# Nanobody recognition of an archaeal thioredoxin family protein

The target is a thioredoxin family protein from the TACK group of archaea. The site considered here consists of a short helical stretch and the loops beside it, and the binder is a nanobody of 119 residues.

Target sequence: MKAKKLIIVSADWDPLHKKLVKVAQKISAEYNLEIEELKEDWIFLTKYGEKDELGGADIPQIFLELKNGKIIHIMTKMPISEQGKIDEEKAIKILKEKIESILREKT

Starting nanobody sequence: EVQLVESGGGLVQPGGSLTLSCAASGSISSLPYMAWYRQAPGKKRELVAGIAKNGKTFYMDSVKGRFTISRDNAKNSVYLQMNSLRAEDTAVYYCAAVRVEDGRPPWYWGQGTLVTVSS

Residues are numbered sequentially along each chain, not by an antibody convention. The target's helix presents Trp42, Ile43 and Thr46, a largely nonpolar surface with a hydroxyl group on it. A nearby target loop runs through Leu54, Gly55, Gly56, Ala57 and Asp58, its small central residues leaving the backbone accessible, and another loop supplies Trp13.

In the starting nanobody, Pro32 and Tyr33 of CDR1, Lys56 and Phe58 of CDR2, and Val98 and Val100 of CDR3 meet the helix. Pro106 and Trp107 of CDR3 meet the glycine-containing loop, as do the framework residues Tyr37, Arg45 and Trp109.

Every structure and every verdict on binding here comes from prediction, not measurement. Each mutant is made from, and compared with, the baseline, meaning the best design up to that point.

## Tyrosine 33 to arginine

Changing tyrosine 33 to arginine greatly reduces predicted target engagement. The tyrosine ring lies against the target's Trp42, Ile43 and Thr46, whereas the mutant has no reliable bound arrangement. A flexible, charged side chain is probably a poor substitute for a ring on this mostly nonpolar patch. The starting design remains the baseline.

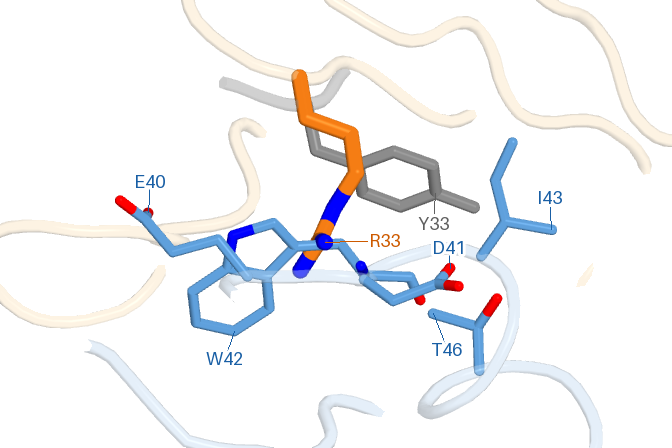
Tyrosine 33 to arginine, laid onto the baseline pose, with the old side chain in gray, the new one in orange, and target residues including Trp42, Ile43 and Thr46 in blue. The close-ups each come from a single predicted structure, whose polar contacts are dashed; a bond that most other predictions lack is treated as absent in the text.

## Tyrosine 33 to glutamine and phenylalanine 58 to tyrosine

With tyrosine 33 changed to glutamine and phenylalanine 58 to tyrosine, the nanobody is predicted to bind far worse. Both original rings touch the target's Ile43, and the phenylalanine also reaches Lys47. The mutant cannot be placed with confidence, so its contacts are unknown and the loss cannot be divided between the edits. Neither is kept.

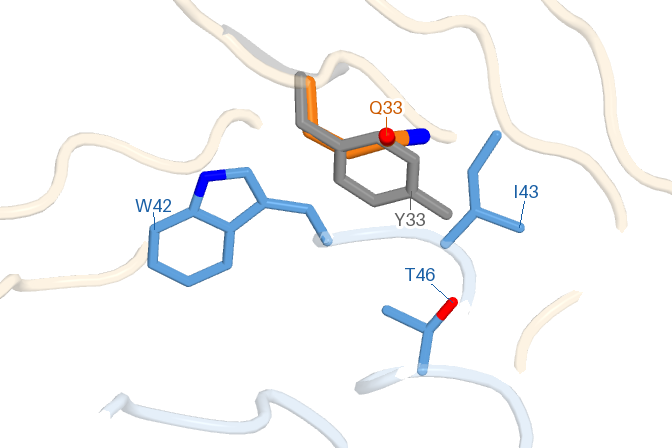
Tyrosine 33 to glutamine, superposed on the baseline pose beside target Trp42, Ile43 and Thr46.

## Tyrosine 33 to glutamine and valine 98 to tyrosine

According to the model, changing tyrosine 33 to glutamine and valine 98 to tyrosine likely diminishes binding severely. Both original residues rest on the target's Trp42, and no dependable complex emerges once they are replaced. A new ring in CDR3 apparently does not make up for the one removed from CDR1, and the pair is dropped.

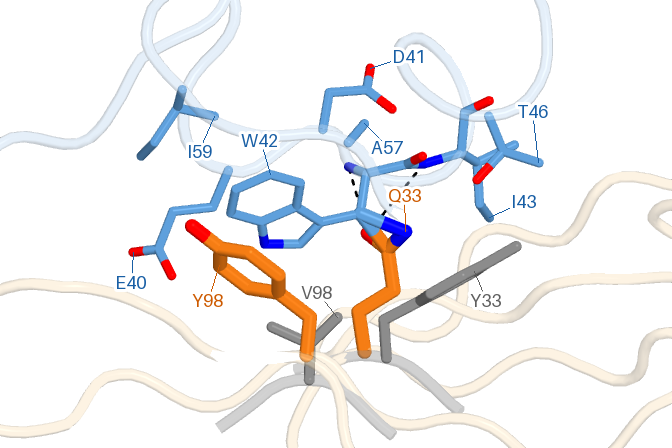
Tyrosine 33 to glutamine and valine 98 to tyrosine, with target residues including Trp42, Ile43, Thr46 and Ala57.

## Proline 32 to valine and tryptophan 107 to asparagine

Together, proline 32 to valine and tryptophan 107 to asparagine strongly disfavor modelled binding. The proline sits against the target's Trp42, while the tryptophan covers Thr46, Gly56 and Ala57 and hydrogen bonds to the Ala57 backbone. The mutant's position is uncertain. Either the loss of proline's rigidity or the loss of the broad indole ring could be responsible, and both edits are discarded.

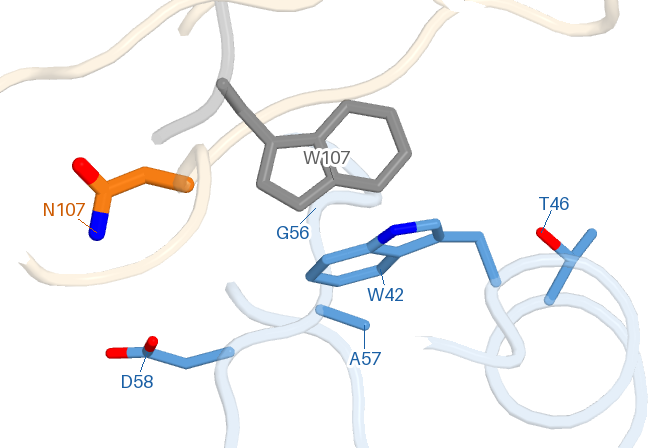
Tryptophan 107 to asparagine, near target Trp42, Thr46, Gly56, Ala57 and Asp58.

## Tryptophan 107 to methionine

The tryptophan 107 to methionine mutant shows a large loss in predicted affinity. Where the indole bridges the target's helix and loop, methionine yields no trustworthy pose. This single edit suggests that hydrophobicity alone is insufficient and that the flat, rigid shape of tryptophan matters. The tryptophan stays.

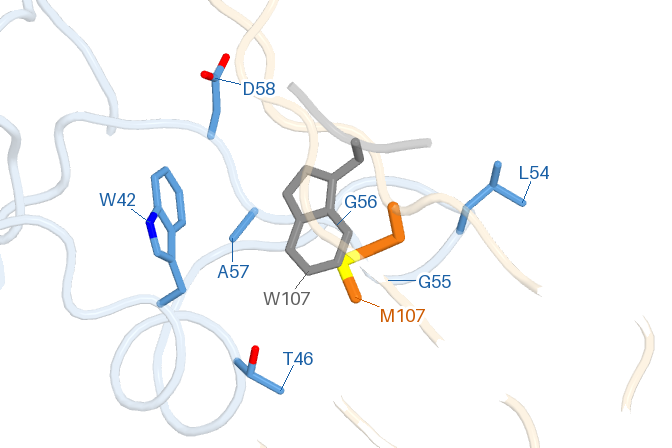
Tryptophan 107 to methionine, with target Trp42, Thr46 and the loop from Leu54 to Asp58.

## Tyrosine 33 to histidine

The effect of tyrosine 33 to histidine is a sharp reduction in computed engagement. The tyrosine's contacts with the target helix give way to an unresolved binding mode. Histidine is aromatic but smaller and more polar, so it may cover that surface poorly. The baseline is unchanged.

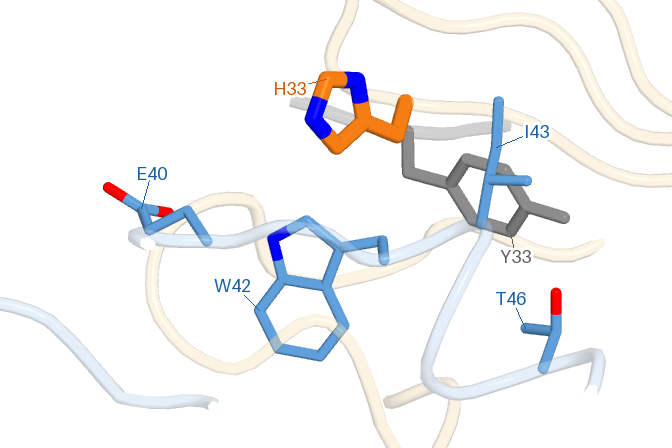
Tyrosine 33 to histidine, overlaid on the baseline pose with target Glu40, Trp42, Ile43 and Thr46.

## Phenylalanine 58 to tryptophan and tryptophan 107 to isoleucine

As for phenylalanine 58 to tryptophan combined with tryptophan 107 to isoleucine, the nanobody ends up with far weaker predicted binding. One edit enlarges the ring beside the target's Ile43 and Lys47, and the other removes the indole that lies along Gly56 and Ala57. No convincing pose results. The earlier methionine mutant makes the edit at 107 a plausible cause, although this pair does not isolate it. Neither edit is retained.

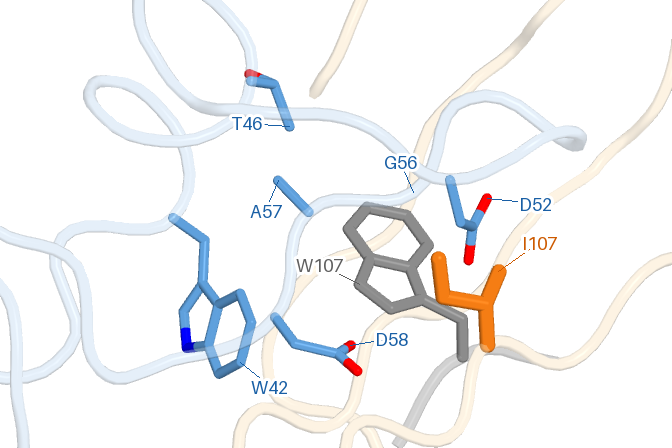
Tryptophan 107 to isoleucine, laid onto the baseline pose among target residues including Trp42, Thr46, Gly56 and Ala57.

## Threonine 57 to valine and aspartate 102 to arginine

The model indicates that threonine 57 to valine, together with aspartate 102 to arginine, likely enhances binding. Nanobody residue 57, in CDR2, only grazes the target's Ile43 before and after, and residue 102, in CDR3, has no persistent target contact in either form. The contacts of these residues therefore do not explain the gain. An influence on loop conformation or overall charge is possible, but neither edit can be credited alone. Both enter the baseline.

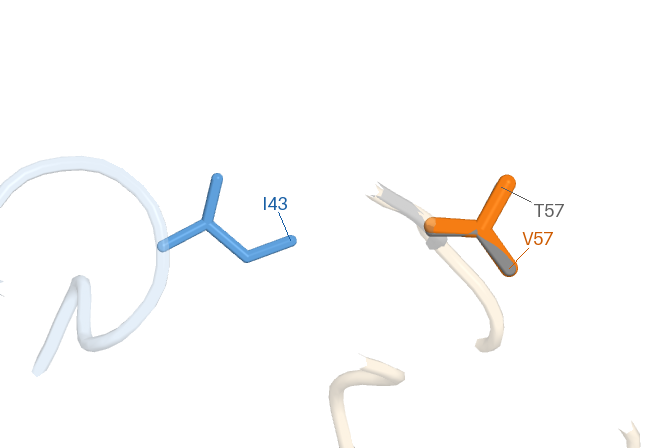
Threonine 57 to valine, shown with target Ile43.

## Valine 98 to leucine

Within CDR3, valine 98 to leucine heavily disfavors predicted binding. Valine fits against the target's Trp42, but the leucine mutant has no well-defined placement. As both side chains are nonpolar, the difference presumably lies in shape: leucine is longer and branches farther from the backbone. The valine is kept.

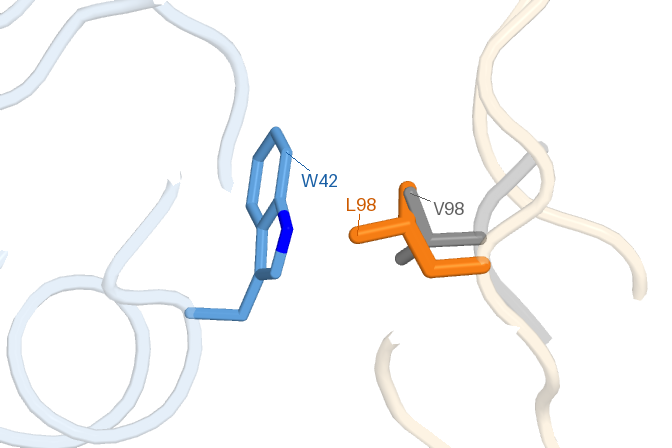
Valine 98 to leucine, beside target Trp42.

## Proline 32 to isoleucine

The proline 32 to isoleucine mutant suffers a large drop in computed affinity. Proline's contact with the target's Trp42 has no reliable counterpart, because the mutant's whole pose is in doubt. Proline rings often stack well on aromatic faces and also restrain the backbone, and a bulkier aliphatic residue may supply neither benefit. The edit is set aside.

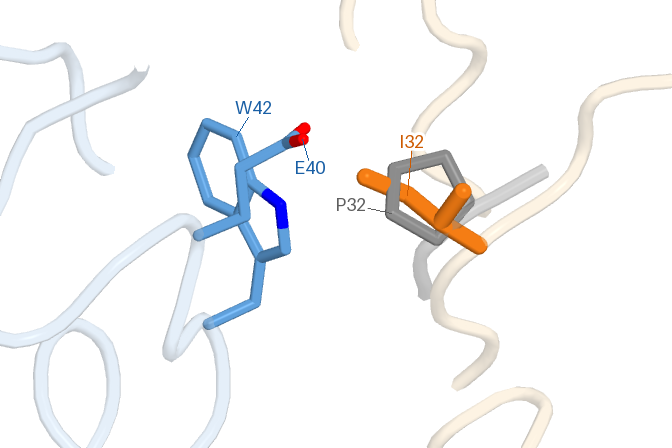
Proline 32 to isoleucine, with target Glu40 and Trp42.

## Valine 98 to lysine and tryptophan 107 to leucine

Changing valine 98 to lysine and tryptophan 107 to leucine reduces predicted engagement relative to the baseline. The lysine keeps contact with the target's Trp42, adds Trp13 and forms a salt bridge with Asp58. The leucine merely brushes target Gly56, giving up the indole's packing and its hydrogen bond to Ala57.

The nanobody also shifts. Its Pro32 moves from target Trp42 to Trp13, its Leu47 settles against target Trp42 and Ile43, and its Tyr33 loses both target Ile43 and a hydrogen bond that it makes to Thr46 in this baseline. The new interactions apparently do not repay those lost, and neither edit is carried forward.

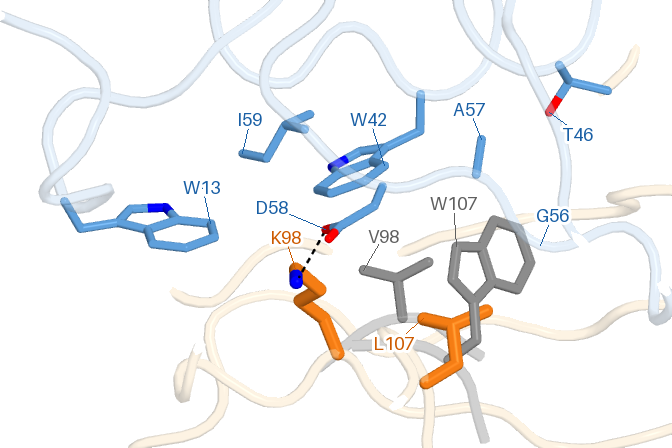
Valine 98 to lysine and tryptophan 107 to leucine, with target residues including Trp13, Trp42, Gly56 and Asp58.

## Tyrosine 33 to leucine

With tyrosine 33 changed to leucine, the nanobody is expected to bind worse. Leucine still touches the target's Trp42, but it misses Ile43 and Thr46 and has no hydroxyl for a hydrogen bond. The bond from nanobody Tyr37 to the backbone of target Gly55 also disappears. An aliphatic side chain seems to do only part of the work of tyrosine, which stays.

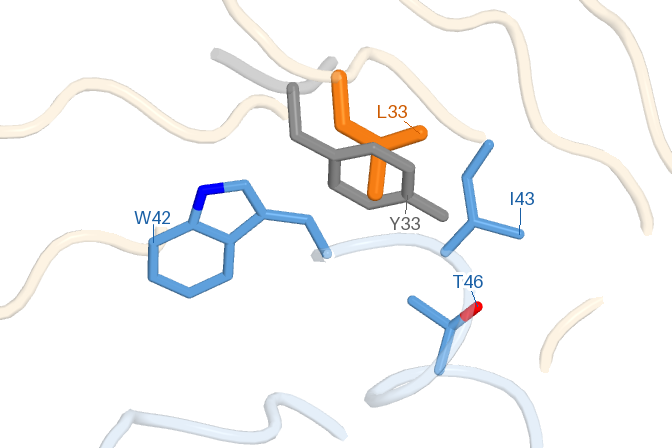
Tyrosine 33 to leucine, next to target Trp42, Ile43 and Thr46.

## Proline 106 to alanine

By the model's account, proline 106 to alanine likely strengthens binding. The proline lies against the target's Trp42 and Asp58, while alanine makes no lasting contact. The new interactions arise two residues away, where nanobody Arg104 forms a salt bridge with target Asp58 and a hydrogen bond to the backbone of Ile59, although it also approaches the like charge of target Lys77.

Removing the proline plausibly gives CDR3 the room or freedom to bring this arginine into place. A residue can thus touch the target and still limit what a neighbor contributes. Ala106 joins the baseline.

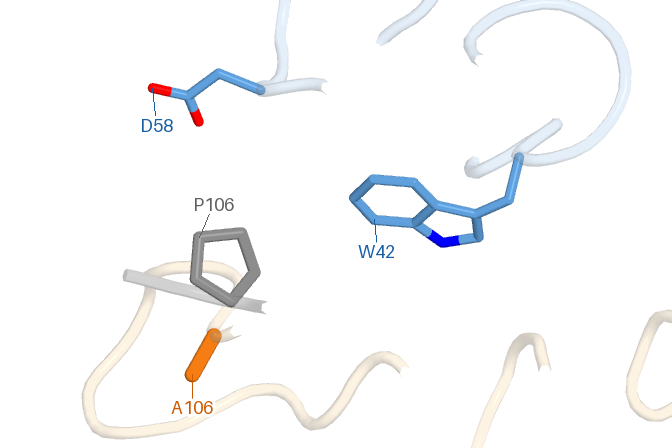
Proline 106 to alanine, with target Trp42 and Asp58.

## Valine 100 to phenylalanine

In CDR3, valine 100 to phenylalanine disfavors modelled binding. In this baseline the valine touches the target's Trp13, and phenylalanine extends to Glu40 and Trp42 as well. Wider contact does not by itself explain a loss, though the ring may crowd the site or shield the glutamate from water. The edit is not adopted.

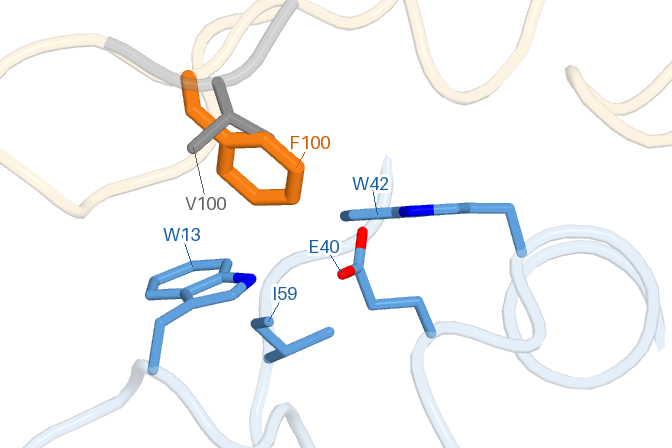
Valine 100 to phenylalanine, among target Trp13, Glu40, Trp42 and Ile59.

## Tyrosine 33 to glycine

The tyrosine 33 to glycine mutant has far lower predicted affinity. Glycine offers no side chain to cover the target's Trp42, Ile43 and Thr46 or to hydrogen bond with the threonine, and no credible pose is found. Added flexibility in CDR1 may compound the loss. The baseline stands.

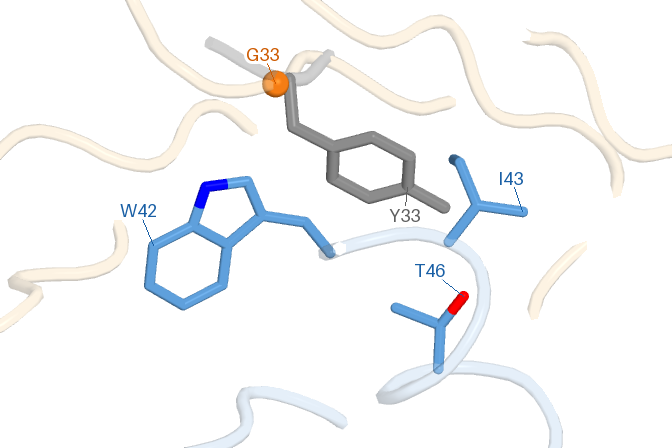
Tyrosine 33 to glycine, shown with target Trp42, Ile43 and Thr46.

## Tyrosine 33 to glutamine

Made alone, tyrosine 33 to glutamine greatly reduces computed engagement. Glutamine retains only the contact with target Trp42, and nanobody Trp107 loses its contact with target Thr46. Leucine keeps the same partner at a smaller predicted cost, albeit in an earlier baseline, which suggests that a polar amide suits this patch less well than a hydrocarbon. Tyrosine is retained.

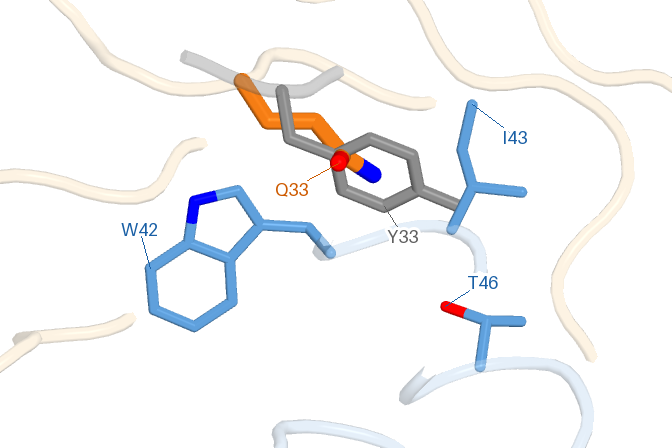
Tyrosine 33 to glutamine, beside target Trp42, Ile43 and Thr46.

## Lysine 56 to valine

As for lysine 56 to valine, the nanobody is predicted to bind about as well as before. Either side chain rests on the target's Ile43. This CDR2 contact probably relies on a little hydrocarbon surface, which both provide, more than on charge. With no clear advantage to the edit, the baseline keeps lysine.

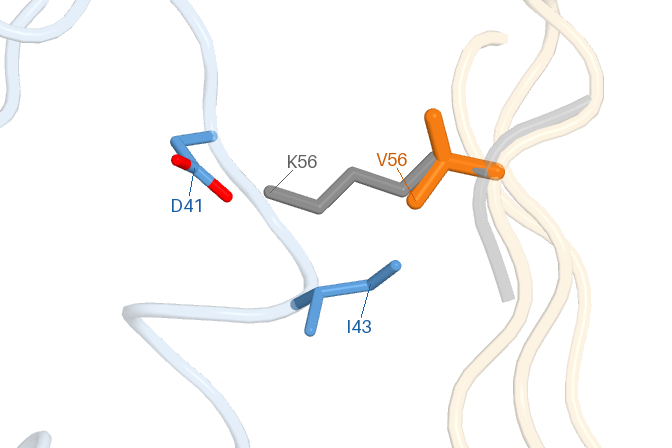
Lysine 56 to valine, with target Asp41 and Ile43.

## Phenylalanine 58 to serine

The model suggests that phenylalanine 58 to serine likely enhances binding. The phenylalanine touches the target's Ile43 and Lys47, whereas serine keeps only Ile43. The contacts offer no direct reason for the gain, although a small polar residue may be easier to accommodate beside the helix. Ser58 is carried into the baseline.

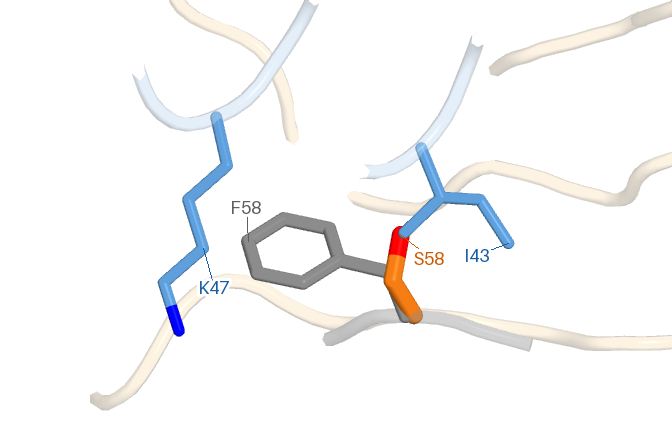
Phenylalanine 58 to serine, near target Ile43 and Lys47.

## Tryptophan 107 to tyrosine

At the end of CDR3, tryptophan 107 to tyrosine strongly disfavors predicted binding. Tyrosine preserves the contacts with target Gly56 and Ala57, including the backbone hydrogen bond, but loses Trp42 and Thr46, both of which tryptophan reaches in this baseline. Nanobody Arg104 no longer lies close to target Lys77, yet any relief of repulsion is evidently insufficient. Position 107 appears to need contact with the helix as well as the loop, and tryptophan remains.

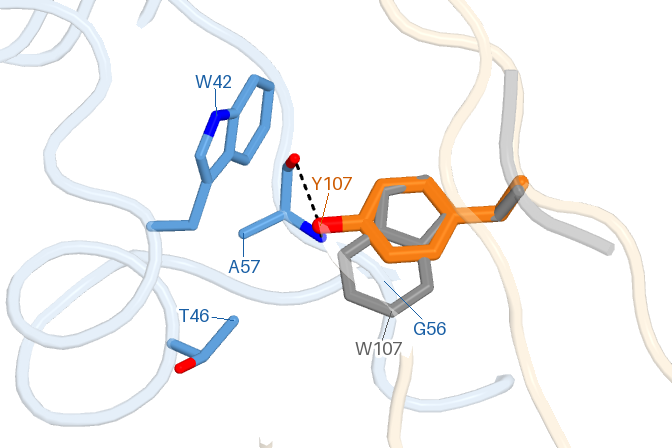
Tryptophan 107 to tyrosine, with target Trp42, Thr46, Gly56 and Ala57.

## The resulting nanobody

The best design of the series carries threonine 57 to valine, phenylalanine 58 to serine, aspartate 102 to arginine and proline 106 to alanine. Its predicted binding is far better than that of the starting design, and its interface is modelled with confidence.

Final nanobody sequence: EVQLVESGGGLVQPGGSLTLSCAASGSISSLPYMAWYRQAPGKKRELVAGIAKNGKVSYMDSVKGRFTISRDNAKNSVYLQMNSLRAEDTAVYYCAAVRVERGRPAWYWGQGTLVTVSS

In this complex, nanobody Arg104 forms salt bridges with both Asp14 and Asp58 of the target, while still lying near Lys77. Nanobody Pro105 nestles among target Trp13, Trp42, Asp58 and Ile59, and framework Leu47 touches target Thr46.

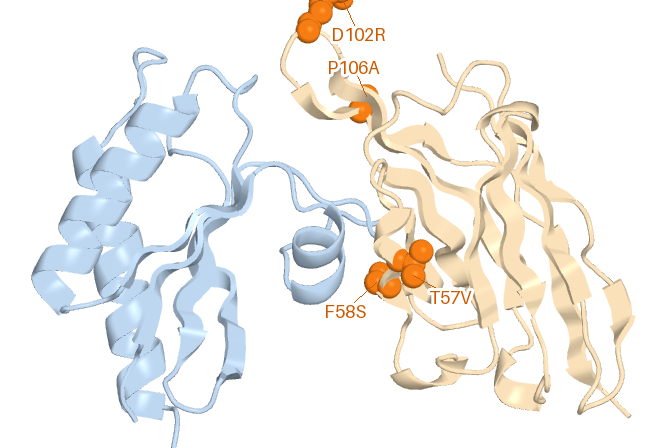
The whole final complex, with the target in pale blue, the nanobody in pale orange, and the side chains that differ from the start as orange spheres.

## What this target wants from a binder

The predictions favor tyrosine at binder position 33 and tryptophan at 107. The tyrosine spans the target's Trp42, Ile43 and Thr46 and hydrogen bonds to the threonine, while the tryptophan links that helix to the loop backbone at Gly56 and Ala57. Every mutant that replaces either is predicted to bind worse, even when the replacement is another aromatic residue.

Against the target's Trp42 and Trp13, the favored binder side chains are compact and nonpolar: proline at 32 and valine at 98 and 100. Alanine is preferred to proline at 106, apparently because it lets binder Arg104 reach the target's acidic loop residues. Framework Tyr37, Arg45 and Trp109 meet target Leu54 and Gly55 in both the starting and final designs, though no edit tests them.

In CDR2, the predictions prefer serine to phenylalanine at 58 and accept lysine or valine at 56. Binder Val57 and Arg102 are favored as a pair, for reasons that remain unclear. The changes to avoid are replacing the rings at 33 and 107, adding bulk at 32, 98 or 100, and giving up the packing across helix and loop in exchange for a new salt bridge.